Interviewer: What surface does this binder cover?

Designer: A patch on an HTH hxlR-type domain-containing protein, made of helices bearing charged and aromatic side chains, neighbouring strands, and a proline-rich loop. The 78-residue minibinder meets it with two helices and the loop between them. Every structure and outcome here is a model's prediction, not a lab measurement.

Interviewer: The target sequence is: MTEGLQPGRVEPGARYDVFHTDCLARDMVDHVTSRWGIWVLIALRRNDLRFYELRESIQGISEKMLAQTLRVLVEDGLVWREVEPTTPPRVTYGLSEFGRDIGEPLTELFDRITRRLAPFDTA

The starting binder is: DEELKKTIKNYEYDFRGDQLIFMSIVKDYENGGSDDDEDNPFTSDRKITPEEMEEVKKEYSELFKKYEKEYEEAVKQL

Computed backbone of the complex, before any changes:
């Protein structure tokens, strides 16, 4: 059953058309589909994680790329960063509500790719 | 003893991560929002104000002091 859409404010064509340079969503789309952005979002969908846990989870990412990716996703409002007042300090990352909303289709994308690549000969 | 070594290693990773995030912010501020770093896949035209940068420096300075203090204490336990 499909509920009626609750469209947000819709502007004339270009602002929400990804094929136009004026599209408001282009930077966000670039970030969430970036080389490492997808993996960070998927990893955080499973658990709130510390930096080292993300580094261990995402094979092949460098510390530099992880830090840059986390910074951008936090600035986008997709990922939150929390510093717990413990001794020593503990910094944790997690998905915001917006980040979970975006992470769901990204996980489905990965699942669909995996289903197409899974050994069709494994009965 | 192995638990402490693992804790120190994870702590080093977390500390390094925060250092790299801070340096990314500083670089963006110094470049005025322009990005000529070919290794950075993220481009942004946002401008960090001097007031915002001052807050960032204060937050990270306090965090780094805590990391350094706790790291030195943990290493002494080895």

Each step is compared with the parent, the best design so far. Does Y13I outperform the start?

Designer: Yes, by a large predicted margin, and it becomes the parent. In the binder's first helix, Tyr13 rests against target Tyr52, while Ile13 contacts both Tyr52 and Phe51. A smaller side chain may fit this aromatic patch better.

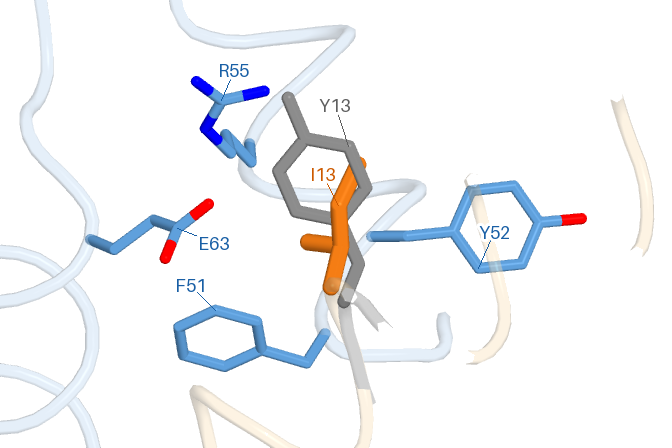
Y13I near target Phe51, Tyr52, Arg55 and Glu63, with the old side chain gray, the new one orange and target residues blue. Dashes in these pictures mark polar contacts in a single prediction; the text counts only contacts that most of the models share.

Interviewer: Which direction does binding move with G17W?

Designer: Sharply downward, in the prediction. Binder Gly17, in the first helix, only grazes target Phe51 and Ala67. With tryptophan, the binder cannot be placed reliably, which suggests there is no room for the ring.

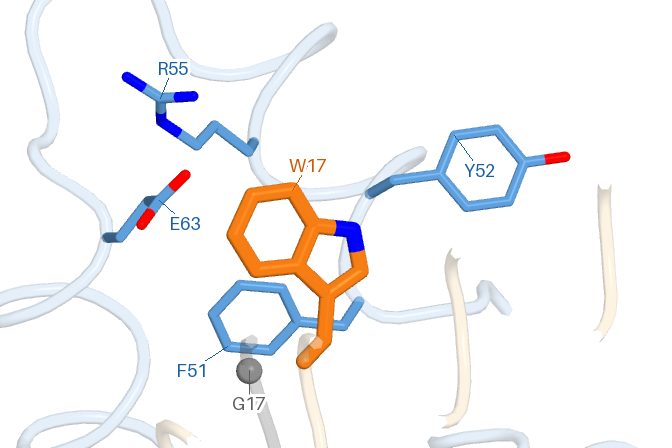
G17W near target Phe51, Tyr52, Arg55 and Glu63.

Interviewer: Would D28Q/D39P/L63F/E70L hurt the binder's grip?

Designer: Yes, weaker binding is predicted. Binder Gln28 replaces a salt bridge to target Arg71 with a hydrogen bond, and Pro39 makes no lasting contact. In the second helix, Phe63 trades target Pro89 for Val83, and Leu70 loses target Thr87. No single swap can be blamed.

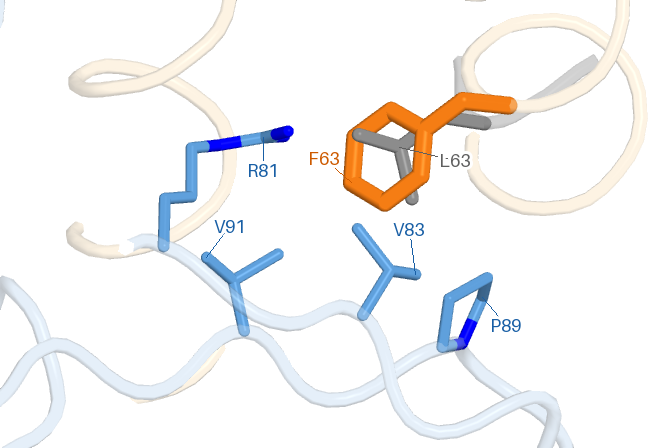
L63F near target Arg81, Val83, Pro89 and Val91.

Interviewer: With R16Q/I25V/D37L, should we expect improvement?

Designer: No, expect a steep decline. Binder Arg16 forms a salt bridge with target Glu63, which neutral Gln16 hardly reaches. Val25 still meets target Arg71, and loop residue Leu37 gains target Gln68. The lost charge pair is a plausible cause, though it isn't isolated.

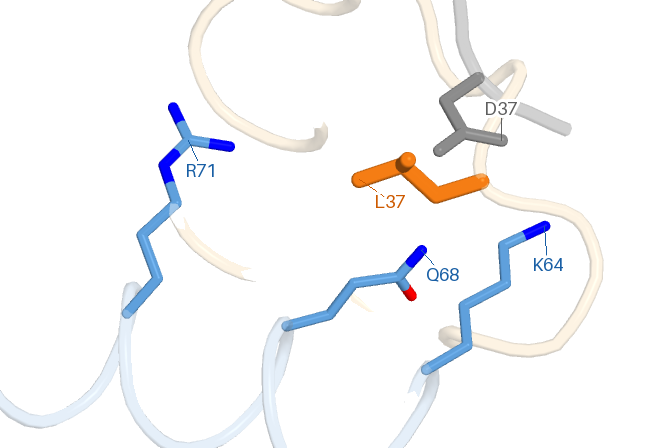
D37L near target Lys64, Gln68 and Arg71.

Interviewer: Does T7E/D18E/D28K outperform the parent?

Designer: Yes, it is predicted to, and all three first-helix swaps carry forward. Binder Glu18 keeps aspartate's salt bridge to target Arg81 and, being longer, also touches Val91 and hydrogen-bonds to Tyr93 on the target's strands. Lys28 trades a bridge with target Arg71 for one with Glu75, though it remains near the arginine's like charge. Position 7 has no stable contact either way. The credit belongs to the set.

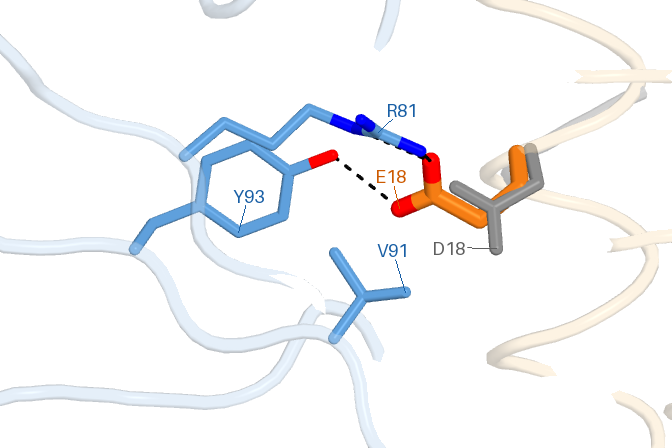
D18E near target Arg81, Val91 and Tyr93.

Interviewer: Which way does binding go with Y11F/D14E/E18D/N40D?

Designer: Far downward, as modelled. Binder Asp18 keeps target Arg81 but loses Val91 and Tyr93. Glu14 still bridges to target Arg50, but its hydrogen bond moves from the backbone of Tyr52 to that of Val91. Asp40 largely withdraws from target Met65 and Gln68, while Phe11 keeps tyrosine's proline contacts. I infer that the acids' lengths may matter as well as their charge.

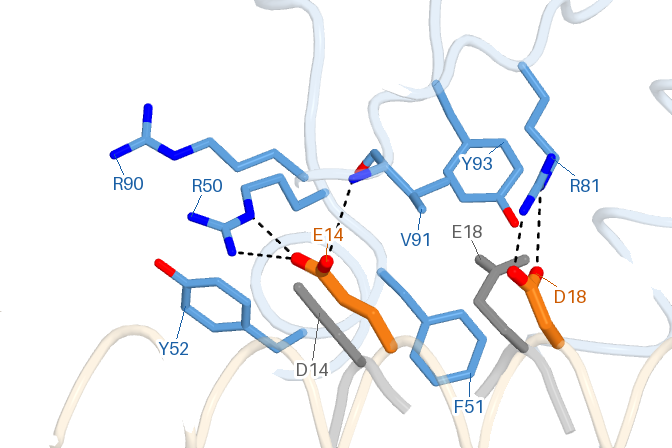
D14E/E18D near target Arg50, Tyr52, Arg81, Val91 and Tyr93.

Interviewer: Would N10L/Y11L/I21D weaken the grip?

Designer: Yes, severely in the prediction. In the parent, Asn10 lies against target Tyr52, Tyr11 against Pro88 and Pro89, and Ile21 against Ala67 and Leu70. The variant has no dependable placement. Pressing a charge onto the nonpolar patch under binder position 21 could be costly, but the two leucines may contribute.

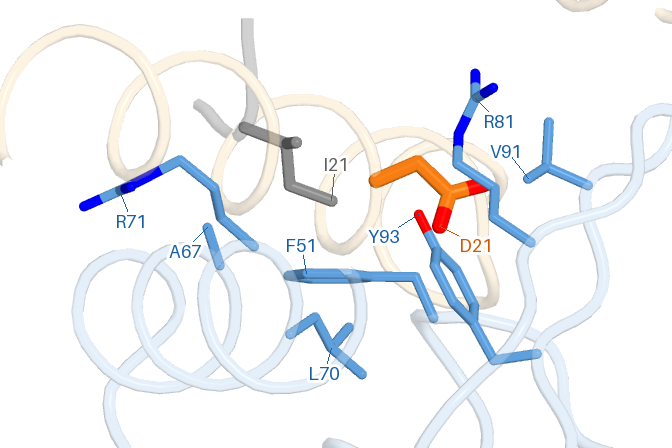
I21D, laid onto the parent's pose, near target Ala67, Leu70, Arg71 and Tyr93.

Interviewer: Should S24Y/D37E/P41W/K66Y improve the binder?

Designer: No, expect a large decline. Binder Ser24's hydrogen bonds to target Gln68 and Arg71 disappear, as do Asp37's bridge to target Lys64 and Lys66's contact with target Pro89. The binder shifts, and none of the new side chains holds a contact. Added bulk may be displacing it.

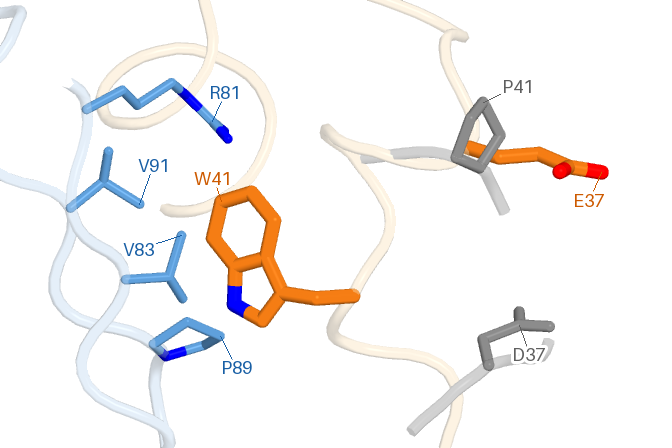
P41W/D37E, with the old binder laid onto the new pose, and target Arg81, Val83, Pro89 and Val91.

Interviewer: Does T43S bind better than the parent?

Designer: No, they are predicted to perform alike, so the parent stays. This binder loop residue hydrogen-bonds to target His31 through its backbone, which serine does as readily as threonine.

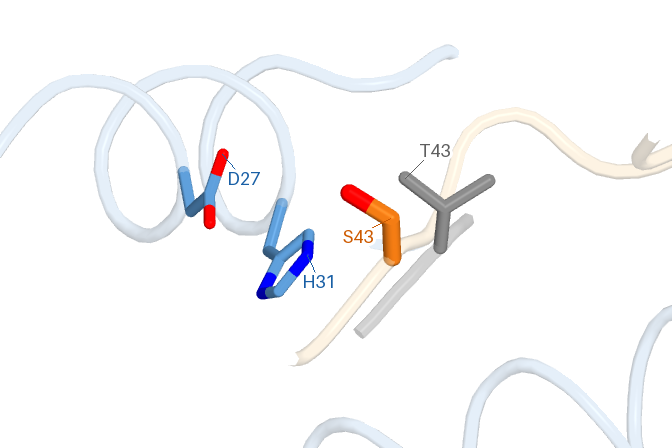
T43S near target Asp27 and His31.

Interviewer: Where does binding move with D45S?

Designer: Nowhere; the prediction stays flat. Binder Asp45, in the loop, sits near target Asp27. Serine removes that like-charge pairing, but apparently to little effect alone.

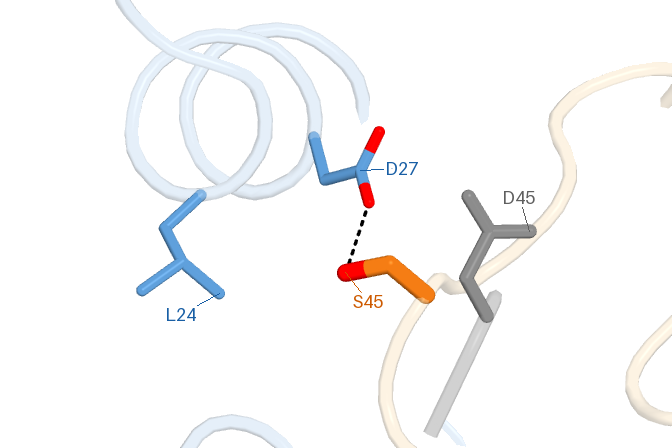
D45S near target Leu24 and Asp27.

Interviewer: Would T43S/D45S/I48T/A74M hurt the grip?

Designer: No, it improves the predicted grip and becomes the parent. Binder Ser43 loses the backbone bond to target His31, and Ser45 removes the like charge near target Asp27. Positions 48, in the loop, and 74, in the second helix, have no persistent target contact before or after. The contacts don't explain this gain.

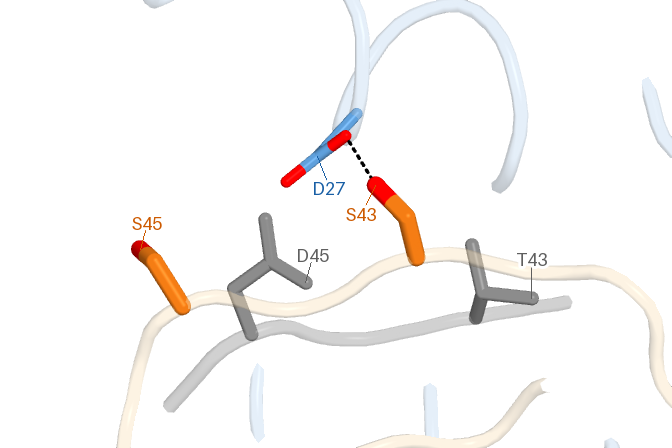
T43S/D45S near target Asp27, with the old binder laid onto the new pose.

Interviewer: If we introduce G17W on this parent, should we expect improvement?

Designer: No, expect another steep decline. Binder Gly17 still skims target Phe51 and Ala67, and tryptophan again leaves the binding arrangement uncertain, consistent with crowding.

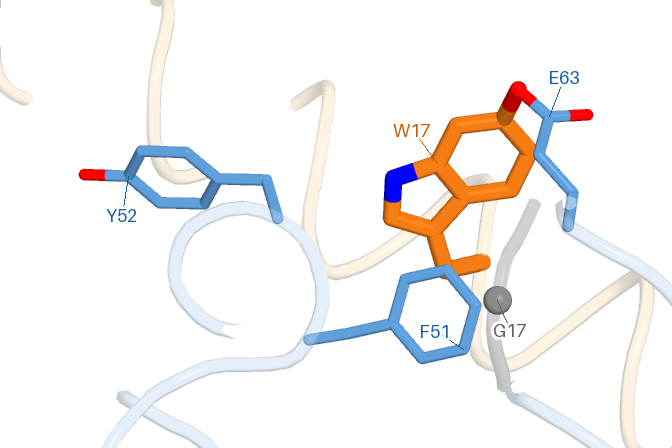
G17W near target Phe51, Tyr52 and Glu63.

Interviewer: Does I21M/E59D/E70K outperform the parent?

Designer: No, the predictions are alike. Binder Met21, also hydrophobic, covers target Ala67, Leu70, Arg71 and Tyr93 as isoleucine does. The shorter Asp59 loses the bridge to target Arg81, and Lys70 keeps only Pro88 of the target loop. Those losses seem tolerable in this combination.

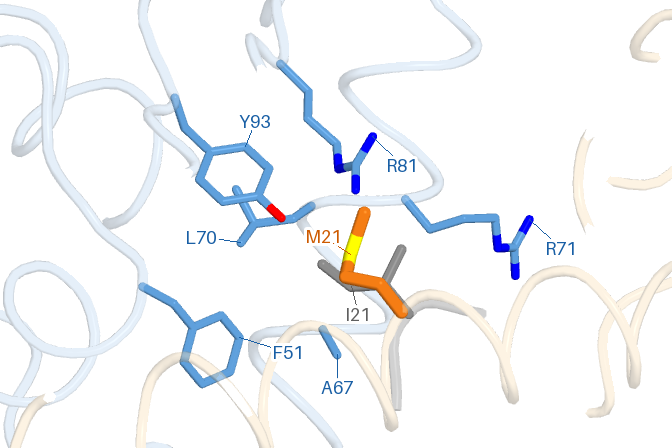
I21M near target Ala67, Leu70, Arg71 and Tyr93.

Interviewer: Which direction does E70S take binding?

Designer: Neither; it is modelled as flat. Binder Glu70 lies along target Thr87, Pro88 and Pro89, whereas serine reaches only Pro88. That wider contact appears dispensable.

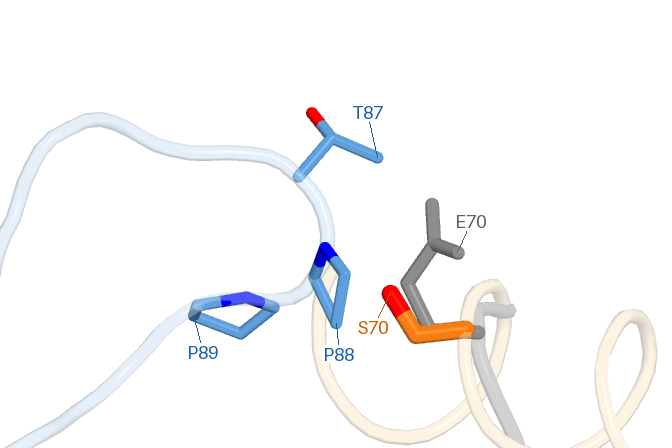
E70S near target Thr87, Pro88 and Pro89.

Interviewer: Would Y60W loosen the grip?

Designer: No, predicted binding holds steady. Either aromatic ring on the binder's second helix lies against target Arg81, and the larger brings no evident benefit.

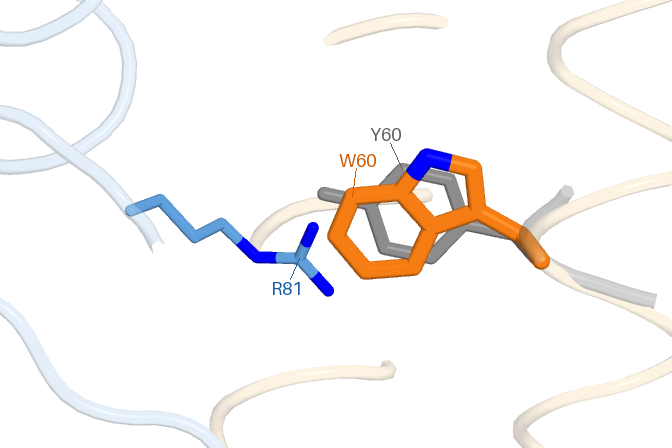
Y60W near target Arg81.

Interviewer: Should we expect a gain from K5L/N10Y/N40D/E70G?

Designer: No, expect no meaningful change. Binder position 5 stays off the interface, Tyr10 takes over asparagine's contact with target Tyr52, and position 40 still just brushes target Gln68. Gly70 gives up most contact with the target loop, again suggesting it matters little.

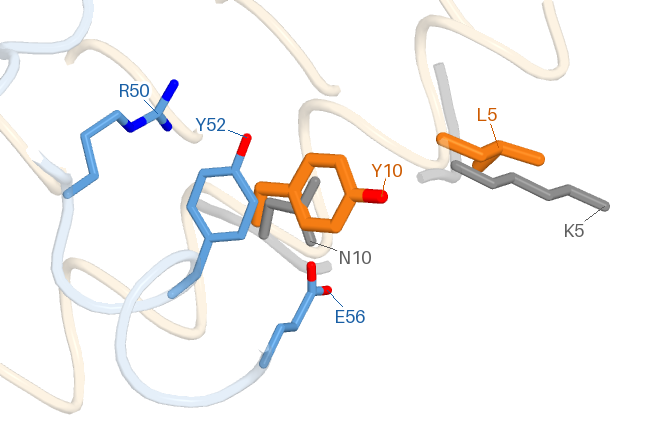
N10Y/K5L with target Arg50, Tyr52 and Glu56.

Interviewer: Does E7L/N10Y/I13E/E70G outperform the parent?

Designer: No, computed binding is about the same. Binder Glu13 keeps target Tyr52, loses Phe51 and sits near the like charge of Glu56. Leu7 makes no regular contact, and Tyr10 and Gly70 behave as before. Binder Ile21 picks up target Phe51, which might compensate. Alternatively, Y13I's benefit may come mostly from removing tyrosine.

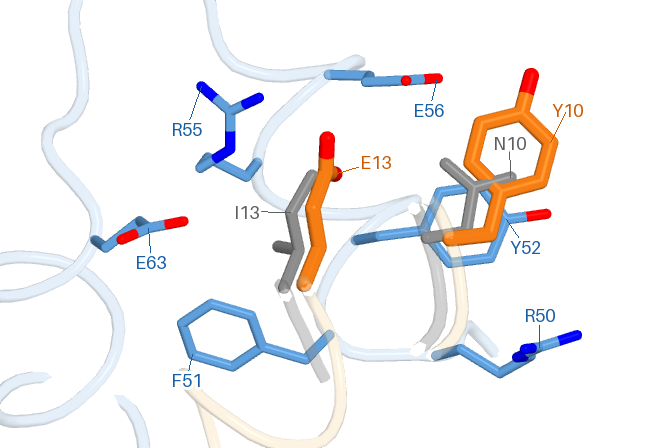
I13E/N10Y near target Phe51, Tyr52, Arg55 and Glu56.

Interviewer: Which design is best overall?

Designer: The one carrying T7E/Y13I/D18E/D28K/T43S/D45S/I48T/A74M. It is predicted to bind far better than the start, with a confidently modelled interface. Its sequence is: DEELKKEIKNYEIDFRGEQLIFMSIVKKYENGGSDDDEDNPFSSSRKTTPEEMEEVKKEYSELFKKYEKEYEEMVKQL

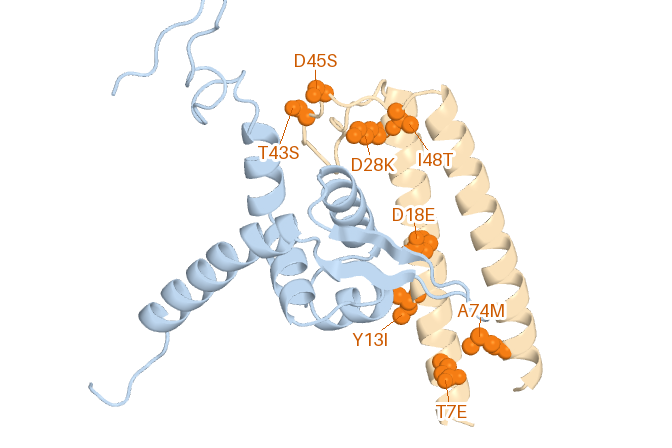
The whole final complex, with the target pale blue, the binder pale orange and side chains that differ from the start as orange spheres.

Interviewer: What does this target want from a binder?

Designer: The predictions favor a closely fitting first helix. Isoleucine beats tyrosine at binder position 13, beside target Phe51 and Tyr52, and glycine far outdoes tryptophan at 17. Position 21 suits a hydrophobic side chain, isoleucine or methionine, against target Ala67 and Leu70.

Around these, the favored design pairs binder Asp14 with target Arg50, Arg16 with target Glu63, Glu18 with target Arg81, and Lys28 with target Glu75. Its small Ser24 hydrogen-bonds to target Arg71, and its aromatic Tyr11 covers the target's prolines. The evidence for those comes from combined swaps. Binder position 70 is permissive, and 60 accepts tyrosine or tryptophan.

The predictions argue most clearly against tryptophan at 17. Less certainly, they disfavor aspartate at 21, losing the positive charge at 16, exchanging the acid lengths at 14 and 18, and adding bulky rings at 24, 41 and 66 together.